Tuning a nanobody against a cyanobacterial transposase

The target is a transposase from Cyanophyceae, possibly just one domain of it: MSIDDPRQVRLLIEKMEASLPIPVRATPETLKIAETKGERYKPDHQFSIDKIFYTGDEGGIICSLKNESGKQTGLICSLTHLRIDNDHPLAADIQSYQKKRSMRIALQDGKTGKALRIAKQNRPKKGFGK

The starting binder is this nanobody: QVQLQESGGGLVQAGGSLRLSCAASGRTLQMNIMGWYRQAPGKERELVATINSIGVPKYADSVRGRFTIARDNAKNTVYLQMNSLNPEDTAVYYCNAVRVDLDNMKLDWYWGQGTQVTVSS

Here is the predicted structure of the unmutated complex.
């Protein structure tokens, strides 16, 4: 079974490409990866997505990040590990993808209770989950 | 090691067309993005067009509507159809491919040697 819906992914990538750069915040885990590369950021630091890659079901939608000043960071991460402001025009579309992918990954891992909780969420993602 | 080989450049009169091709060879690696950049004398290299593995293209504003990018994933090949060429399109055109290394969460960039496109008035 596939994790990502190919039509959703195509439509979402088209919309995101047209809207770059997209302001986001990253998860603590992503920020720790930045520290291993010598870059330290506050937990609420705002990045922008500047490049988008599709890596199939294995990695999904992968984003390259730059600083708010426009300087490259060297960071790439899954779109599911990013938080978009609810006011952004693509927030609903991005959050729908994040929810569906996270649910499908939980099901693939045999975590049916987690998958059900994700499926029942009725709000846009406000920040990184757990 | 991935190698990119461009073809299809040359001399063409304004209003004419050219079709560039670029094949990626080496290990059986699928490229996440393939595309074209160009560099005119005395200028910075600039994006022309890219296309990802699911066929979503991106174009520079200066070529939108005139150029069409396409890829053949089975052949690891990308094509650029260039129509309505004008002298400002004169440049060396470079094939580009990018692979996401998911194990190391980094990008691997590959470049061709370039092919000259010259548009005479």
């Amino acid at each position: 079974m596939s994790i990502d819906d190919p039509r959703q992914v195509r439509l979402l990538i088209e919309k995101m490409e047209a809207s770059l750069p997209i302001p986001v915040r990253a998860t603590p885990e992503t920020l720790k990866i930045a520290e291993t590369k010598g870059e330290r950021y506050k937990p609420d630091h705002q990045f922008s997505i500047d490049k988008i890659f599709y890596t199939g079901d294995e990695g999904g939608i992968i984003c390259s990040l730059k600083n708010e000043s426009g300087k490259q960071t060297g960071l790439i991460c899954s779109l599911t590990h990013l938080r978009i402001d609810n006011d952004h025009p693509l927030a609903a579309d991005i959050q729908s993808y994040q929810k569906k992918r996270s649910m499908r990954i939980a099901l693939q891992d045999g975590k049916t209770g987690k998958a059900l909780r994700i499926a029942k969420q009725n709000r846009p993602k406000k920040g990184f989950g757990k | 090691q991935v190698q990119l080989q461009e073809s299809g450049g040359g001399l063409v009169q304004a209003g004419g067309s050219l079709r560039l091709s670029c094949a990626a060879s080496g290990r059986t690696l699928q490229m996440n993005i393939m595309g074209w950049y160009r560099q005119a004398p005395g200028k910075e290299r600039e994006l022309v067009a890219t296309i990802n593995s699911i066929g979503v293209p991106k174009y520079a504003d200066s070529v939108r509507g005139r150029f069409t990018i396409a890829r053949d994933n089975a052949k690891n090949t990308v094509y650029l159809q260039m129509n309505s060429l004008n002298p400002e399109d004169t440049a060396v055109y470079y094939c580009n491919a990018v692979r996401v290394d998911l194990d190391n969460m980094k990008l691997d960039w590959y470049w061709g040697q370039g092919t000259q496109v010259t548009v005479s008035s």

Numbering runs sequentially along each chain, with no antibody scheme. The site combines a target helix carrying V9, R10, I13, E14 and E17 with strands carrying K51, F53, Y54, T55, I62 and I76. The binder's CDR2 meets the helix, while CDR1 and CDR3 lie against the strands. All structures and binding effects here are computed, not measured. Each trial makes swaps in the parent, the best design so far.

The first trial is I33P/G55M. In the binder, I33 in CDR1 rests on target F53, and G55 in CDR2 grazes target R10. The predicted advantage goes to the parent by a wide margin, and the variant finds no convincing pose. Proline restricts the backbone and losing glycine removes flexibility, so either swap might distort its loop.

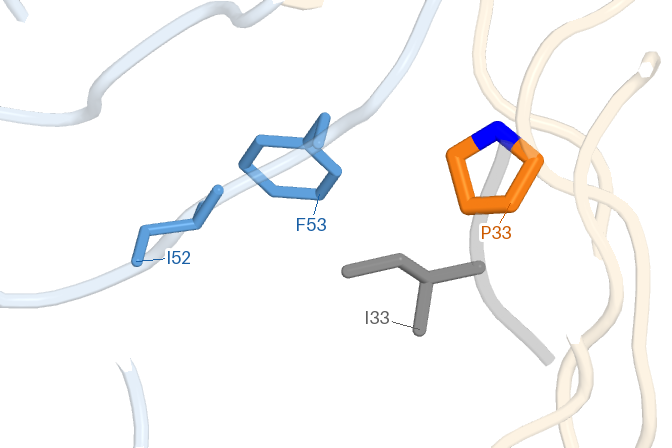
I33P beside target I52 and F53, with the old side chain gray, the new one orange and target residues blue. The close-ups each come from a single predicted structure, whose polar contacts are dashed; some don't hold up in repeat predictions, and the text doesn't count them.

Next comes V98I/K106E, both in CDR3. V98 sits against target F53, and K106 brushes target I76. The modelled interface is plausibly more stable, and this variant becomes the parent. I98 keeps the ring contact, while E106 lightly touches target K37 and I76. A fuller fit and a negative charge near a lysine could each help.

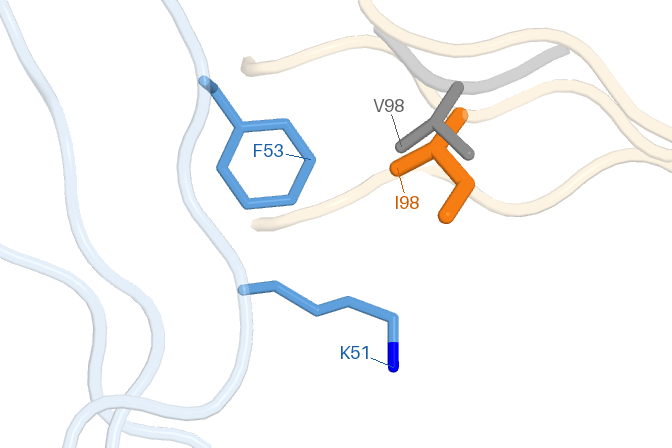
V98I with target K51 and F53.

L102F/L107F changes two CDR3 leucines. L102 nestles among target T55, E58, G59 and I62, and L107 lies on target F53 and I76. If tested, the pair is expected to come out far behind the parent. No reliable pose emerges, perhaps because at least one ring is too bulky for its spot.

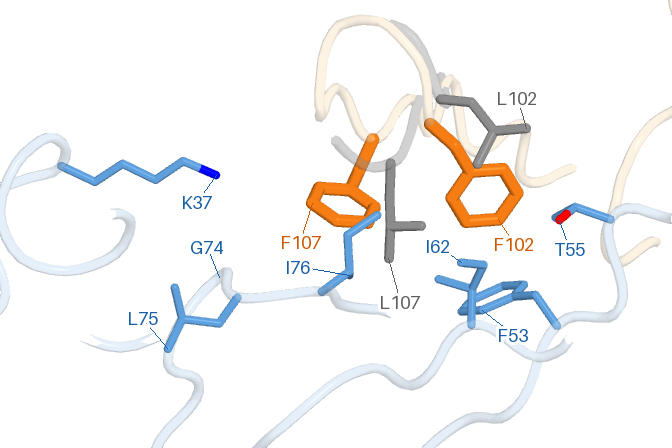
L102F/L107F laid onto the parent's pose, with target K37, F53, T55, I62 and I76.

L102V shortens the first of those leucines by itself. Were the binder to take it on, the predicted result would be a loss of binding. Valine still meets target T55, E58 and G59 but no longer I62, which suggests that reach matters here.

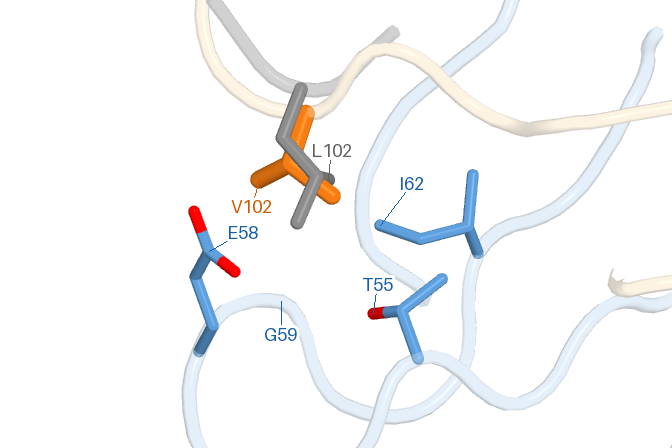
L102V with target T55, E58, G59 and I62.

S53Q/L102M changes the same leucine along with CDR2's S53, which hydrogen bonds to the backbone of target Y54. Computed binding deteriorates. Q53 gives up the bond and only skims target Y54 and T55, while M102 reaches target I62 but loses E58. Either change could be responsible.

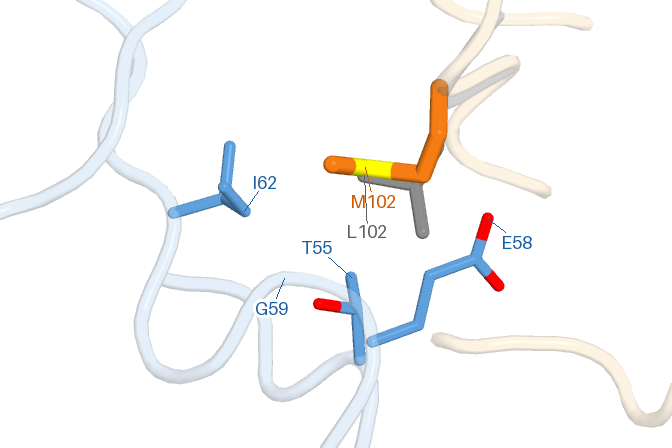
L102M with target T55, E58, G59 and I62.

The following trial is S53Q alone, again replacing the serine that bonds to target Y54. The predicted verdict is roughly neutral for binding, and the parent stays. Glutamine makes only glancing contact with Y54, so the bond seems dispensable. That points to methionine as the likelier problem in the previous pair.

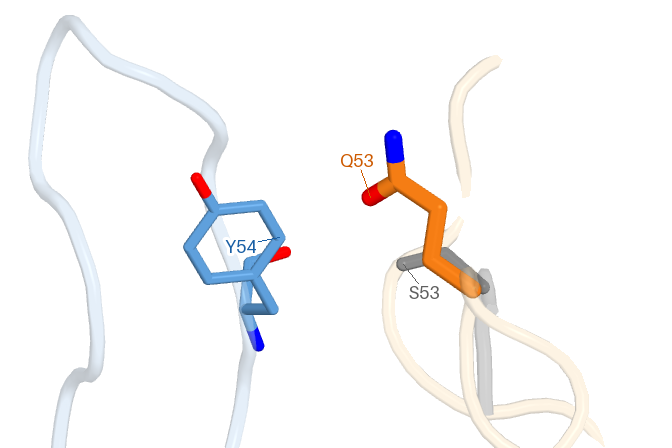
S53Q with target Y54.

S53V/K58W replaces that serine and CDR2's K58, which forms a salt bridge with target E17. The computed advantage lies with the parent. V53 leans on target Y54, and W58 finds no lasting contact. Since the serine's bond could be spared before, the lost salt bridge is the stronger suspect, though neither swap is tried alone.

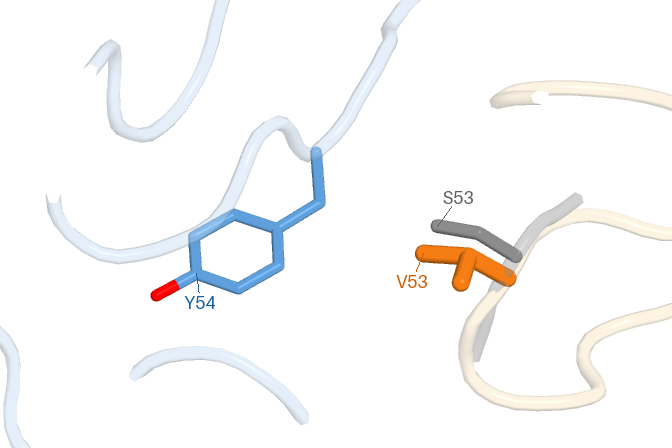
S53V with target Y54.

L102I puts an isomer in place of the leucine lying among target T55, E58, G59 and I62. The modelled interface is plausibly less stable. Isoleucine holds only T55 and E58. It is about as greasy as leucine but branches closer to the backbone, so shape appears to be what counts.

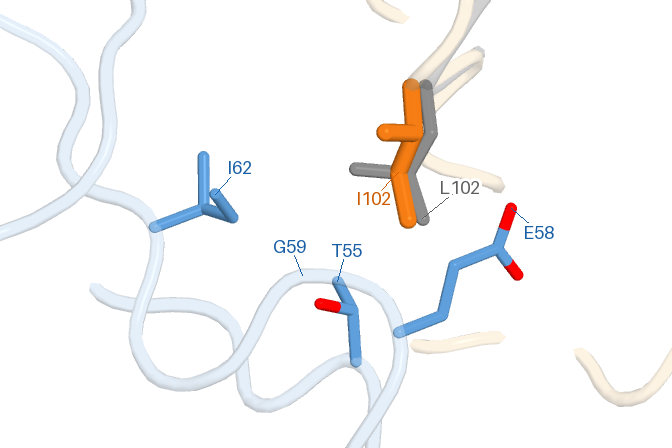
L102I with target T55, E58, G59 and I62.

W109Y changes the CDR3 tryptophan that lies against target K51. If tested, it is predicted to come out ahead of the parent, so it carries forward. Tyrosine has no persistent contact with the target, which leaves the gain unexplained by the contacts.

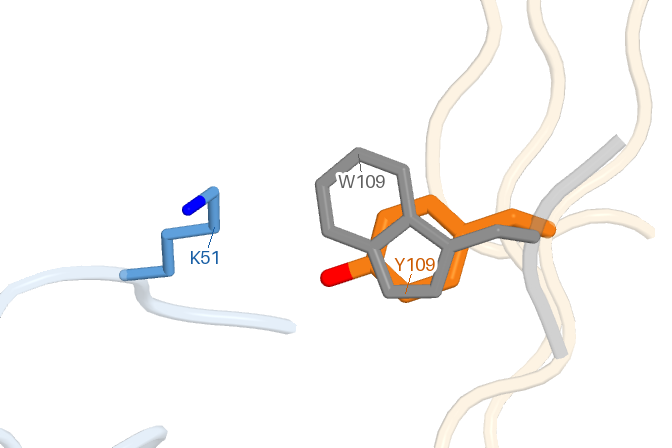
W109Y with target K51.

I98K/L102T puts polar residues at two hydrophobic CDR3 positions, one on target F53 and the other between target T55 and I62. Adopting both would bring a large predicted loss of binding. K98 still touches F53, but T102 keeps only T55, and the binder's M105 picks up target I62. Threonine probably underfills its space, and lysine may be unwelcome near target K51.

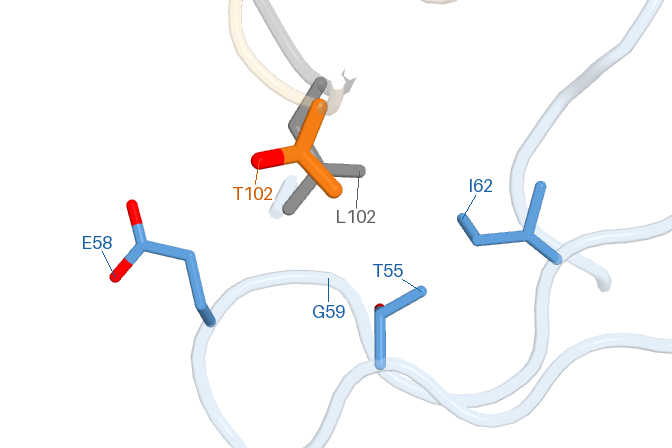
L102T with target T55, E58, G59 and I62.

I54R/V100L spans both parts of the site. In CDR2, I54 sits against target R10 and Y54, and its backbone hydrogen bonds to R10. In CDR3, V100 covers target F53 and T55. Predicted binding deteriorates sharply, with no dependable pose. Arginine might repel R10, or leucine might fit poorly on the strand.

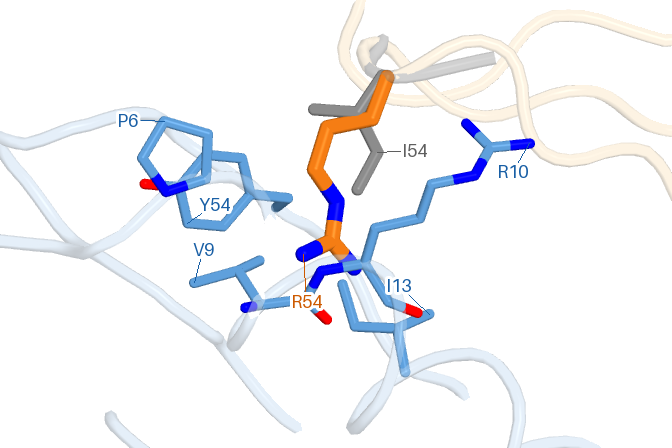
I54R laid onto the parent's pose, with target V9, R10, I13 and Y54.

I54F/V100A revisits the same pair, enlarging the residue by target R10 and trimming the one on target F53. The computed verdict is strongly destabilizing, and again no pose can be trusted. Both swaps are hydrophobic, so size or shape likely matters at one or both positions.

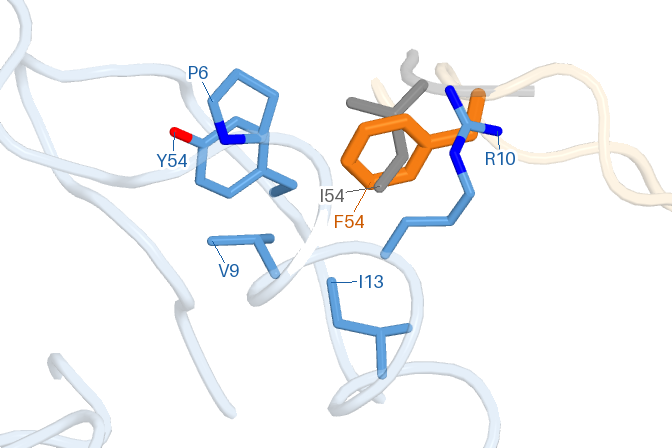
I54F with target V9, R10, I13 and Y54.

I33E/S53T changes the CDR1 isoleucine on target F53 and the CDR2 serine bonded to target Y54. The predicted advantage goes to the variant, which becomes the parent. E33 stays against F53 and adds a salt bridge to target K51. T53 keeps the backbone hydrogen bond, and the binder's V56 regains contact with target I13. The new charge pair is an appealing explanation, but threonine may contribute too.

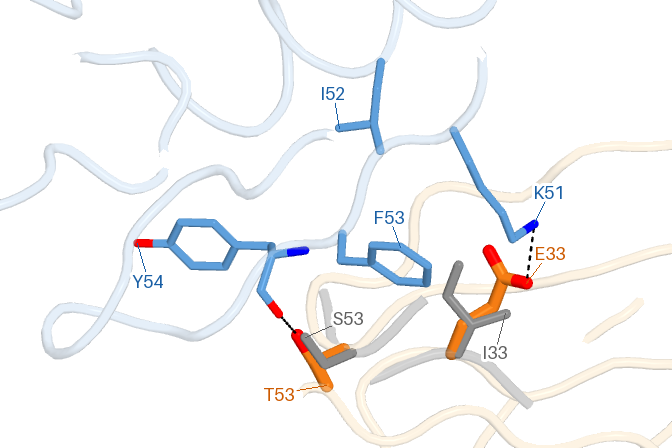
I33E/S53T with target K51, I52, F53 and Y54.

In N32L/V100D, the outgoing CDR1 asparagine touches target F53 and hydrogen bonds to the backbone of target Y54, while the valine now contacts target F53, T55 and I62. The modelled interface is plausibly far less stable, and no credible pose appears. Leucine's side chain cannot hydrogen bond, and aspartate would put a charge on a largely greasy patch. Either could be costly.

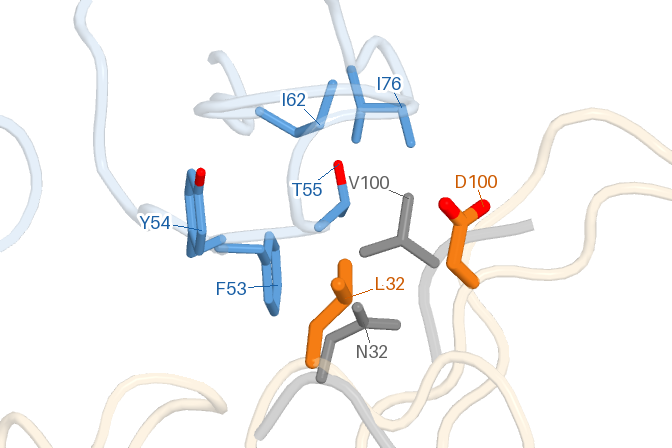
N32L/V100D laid onto the parent's pose, with target F53, Y54, T55 and I62.

N32G/I98A shrinks that asparagine and the CDR3 isoleucine, both of which rest on target F53. If tested, it should fall behind the parent, according to the prediction. G32 loses its hold and A98 scarcely reaches the ring. The binder's Q30 gains a hydrogen bond to target E58, but E33 loses target K51 and V56 loses target I13. Removing support around F53 seems to loosen more distant contacts too.

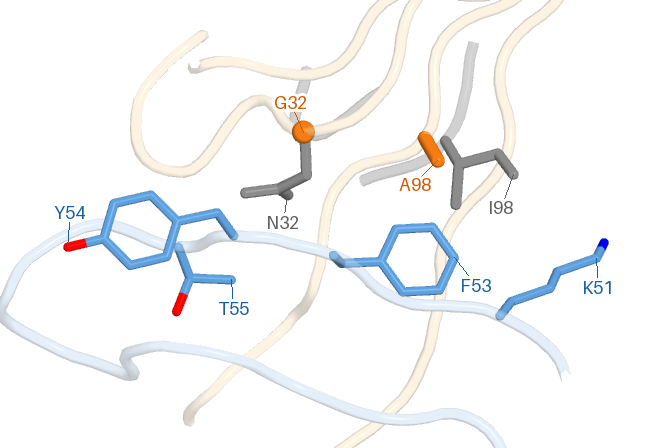
N32G/I98A with target K51, F53, Y54 and T55.

I98L moves the branch point of the side chain on target F53. Were the binder to take it on, the expected result would be weaker binding. Leucine still lies on the ring, so the contacts don't explain the drop. A side chain that branches near the backbone may suit this position better.

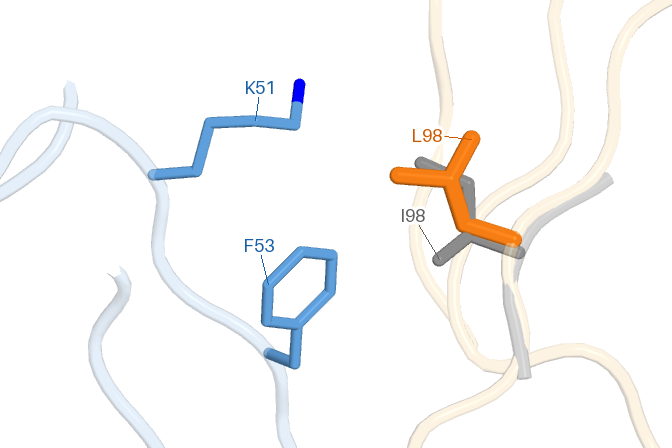
I98L with target K51 and F53.

The best design overall carries I33E/S53T/V98I/K106E/W109Y: QVQLQESGGGLVQAGGSLRLSCAASGRTLQMNEMGWYRQAPGKERELVATINTIGVPKYADSVRGRFTIARDNAKNTVYLQMNSLNPEDTAVYYCNAIRVDLDNMELDYYWGQGTQVTVSS

It is predicted to bind far better than the starting nanobody, though confidence in its modelled interface is only moderate.

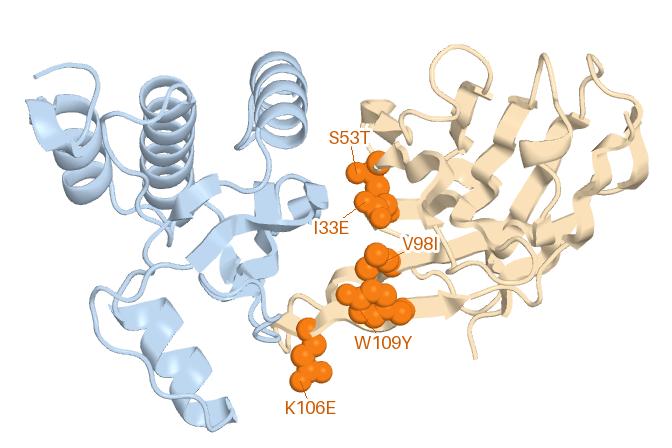
The final complex, with the target pale blue, the binder pale orange and side chains that differ from the start as orange spheres.

What the predictions favor against this target is a closely fitted, mostly hydrophobic cover for its strands. The binder's I98, V100 and L107 gather on target F53, and M105 lies on target I76 and C77. The clearest preferences are leucine at binder position 102, spanning target T55 to I62, and isoleucine over leucine at 98. On the target helix, the favored design keeps the binder's aliphatic I54 and V56.

Around this core, the predictions favor matching charges, with binder E33 facing target K51 and binder K58 facing target E17, though both rest on paired swaps. The binder's N32 and T53 hydrogen bond to the backbone of target Y54, but position 53 also tolerates glutamine. Tyrosine is preferred to tryptophan at 109.

They argue against shortening or reshaping the binder's L102 and, on evidence from pairs, against adding rings or charges at its positions 54, 98, 100, 102 and 107, or stripping side chains from around target F53.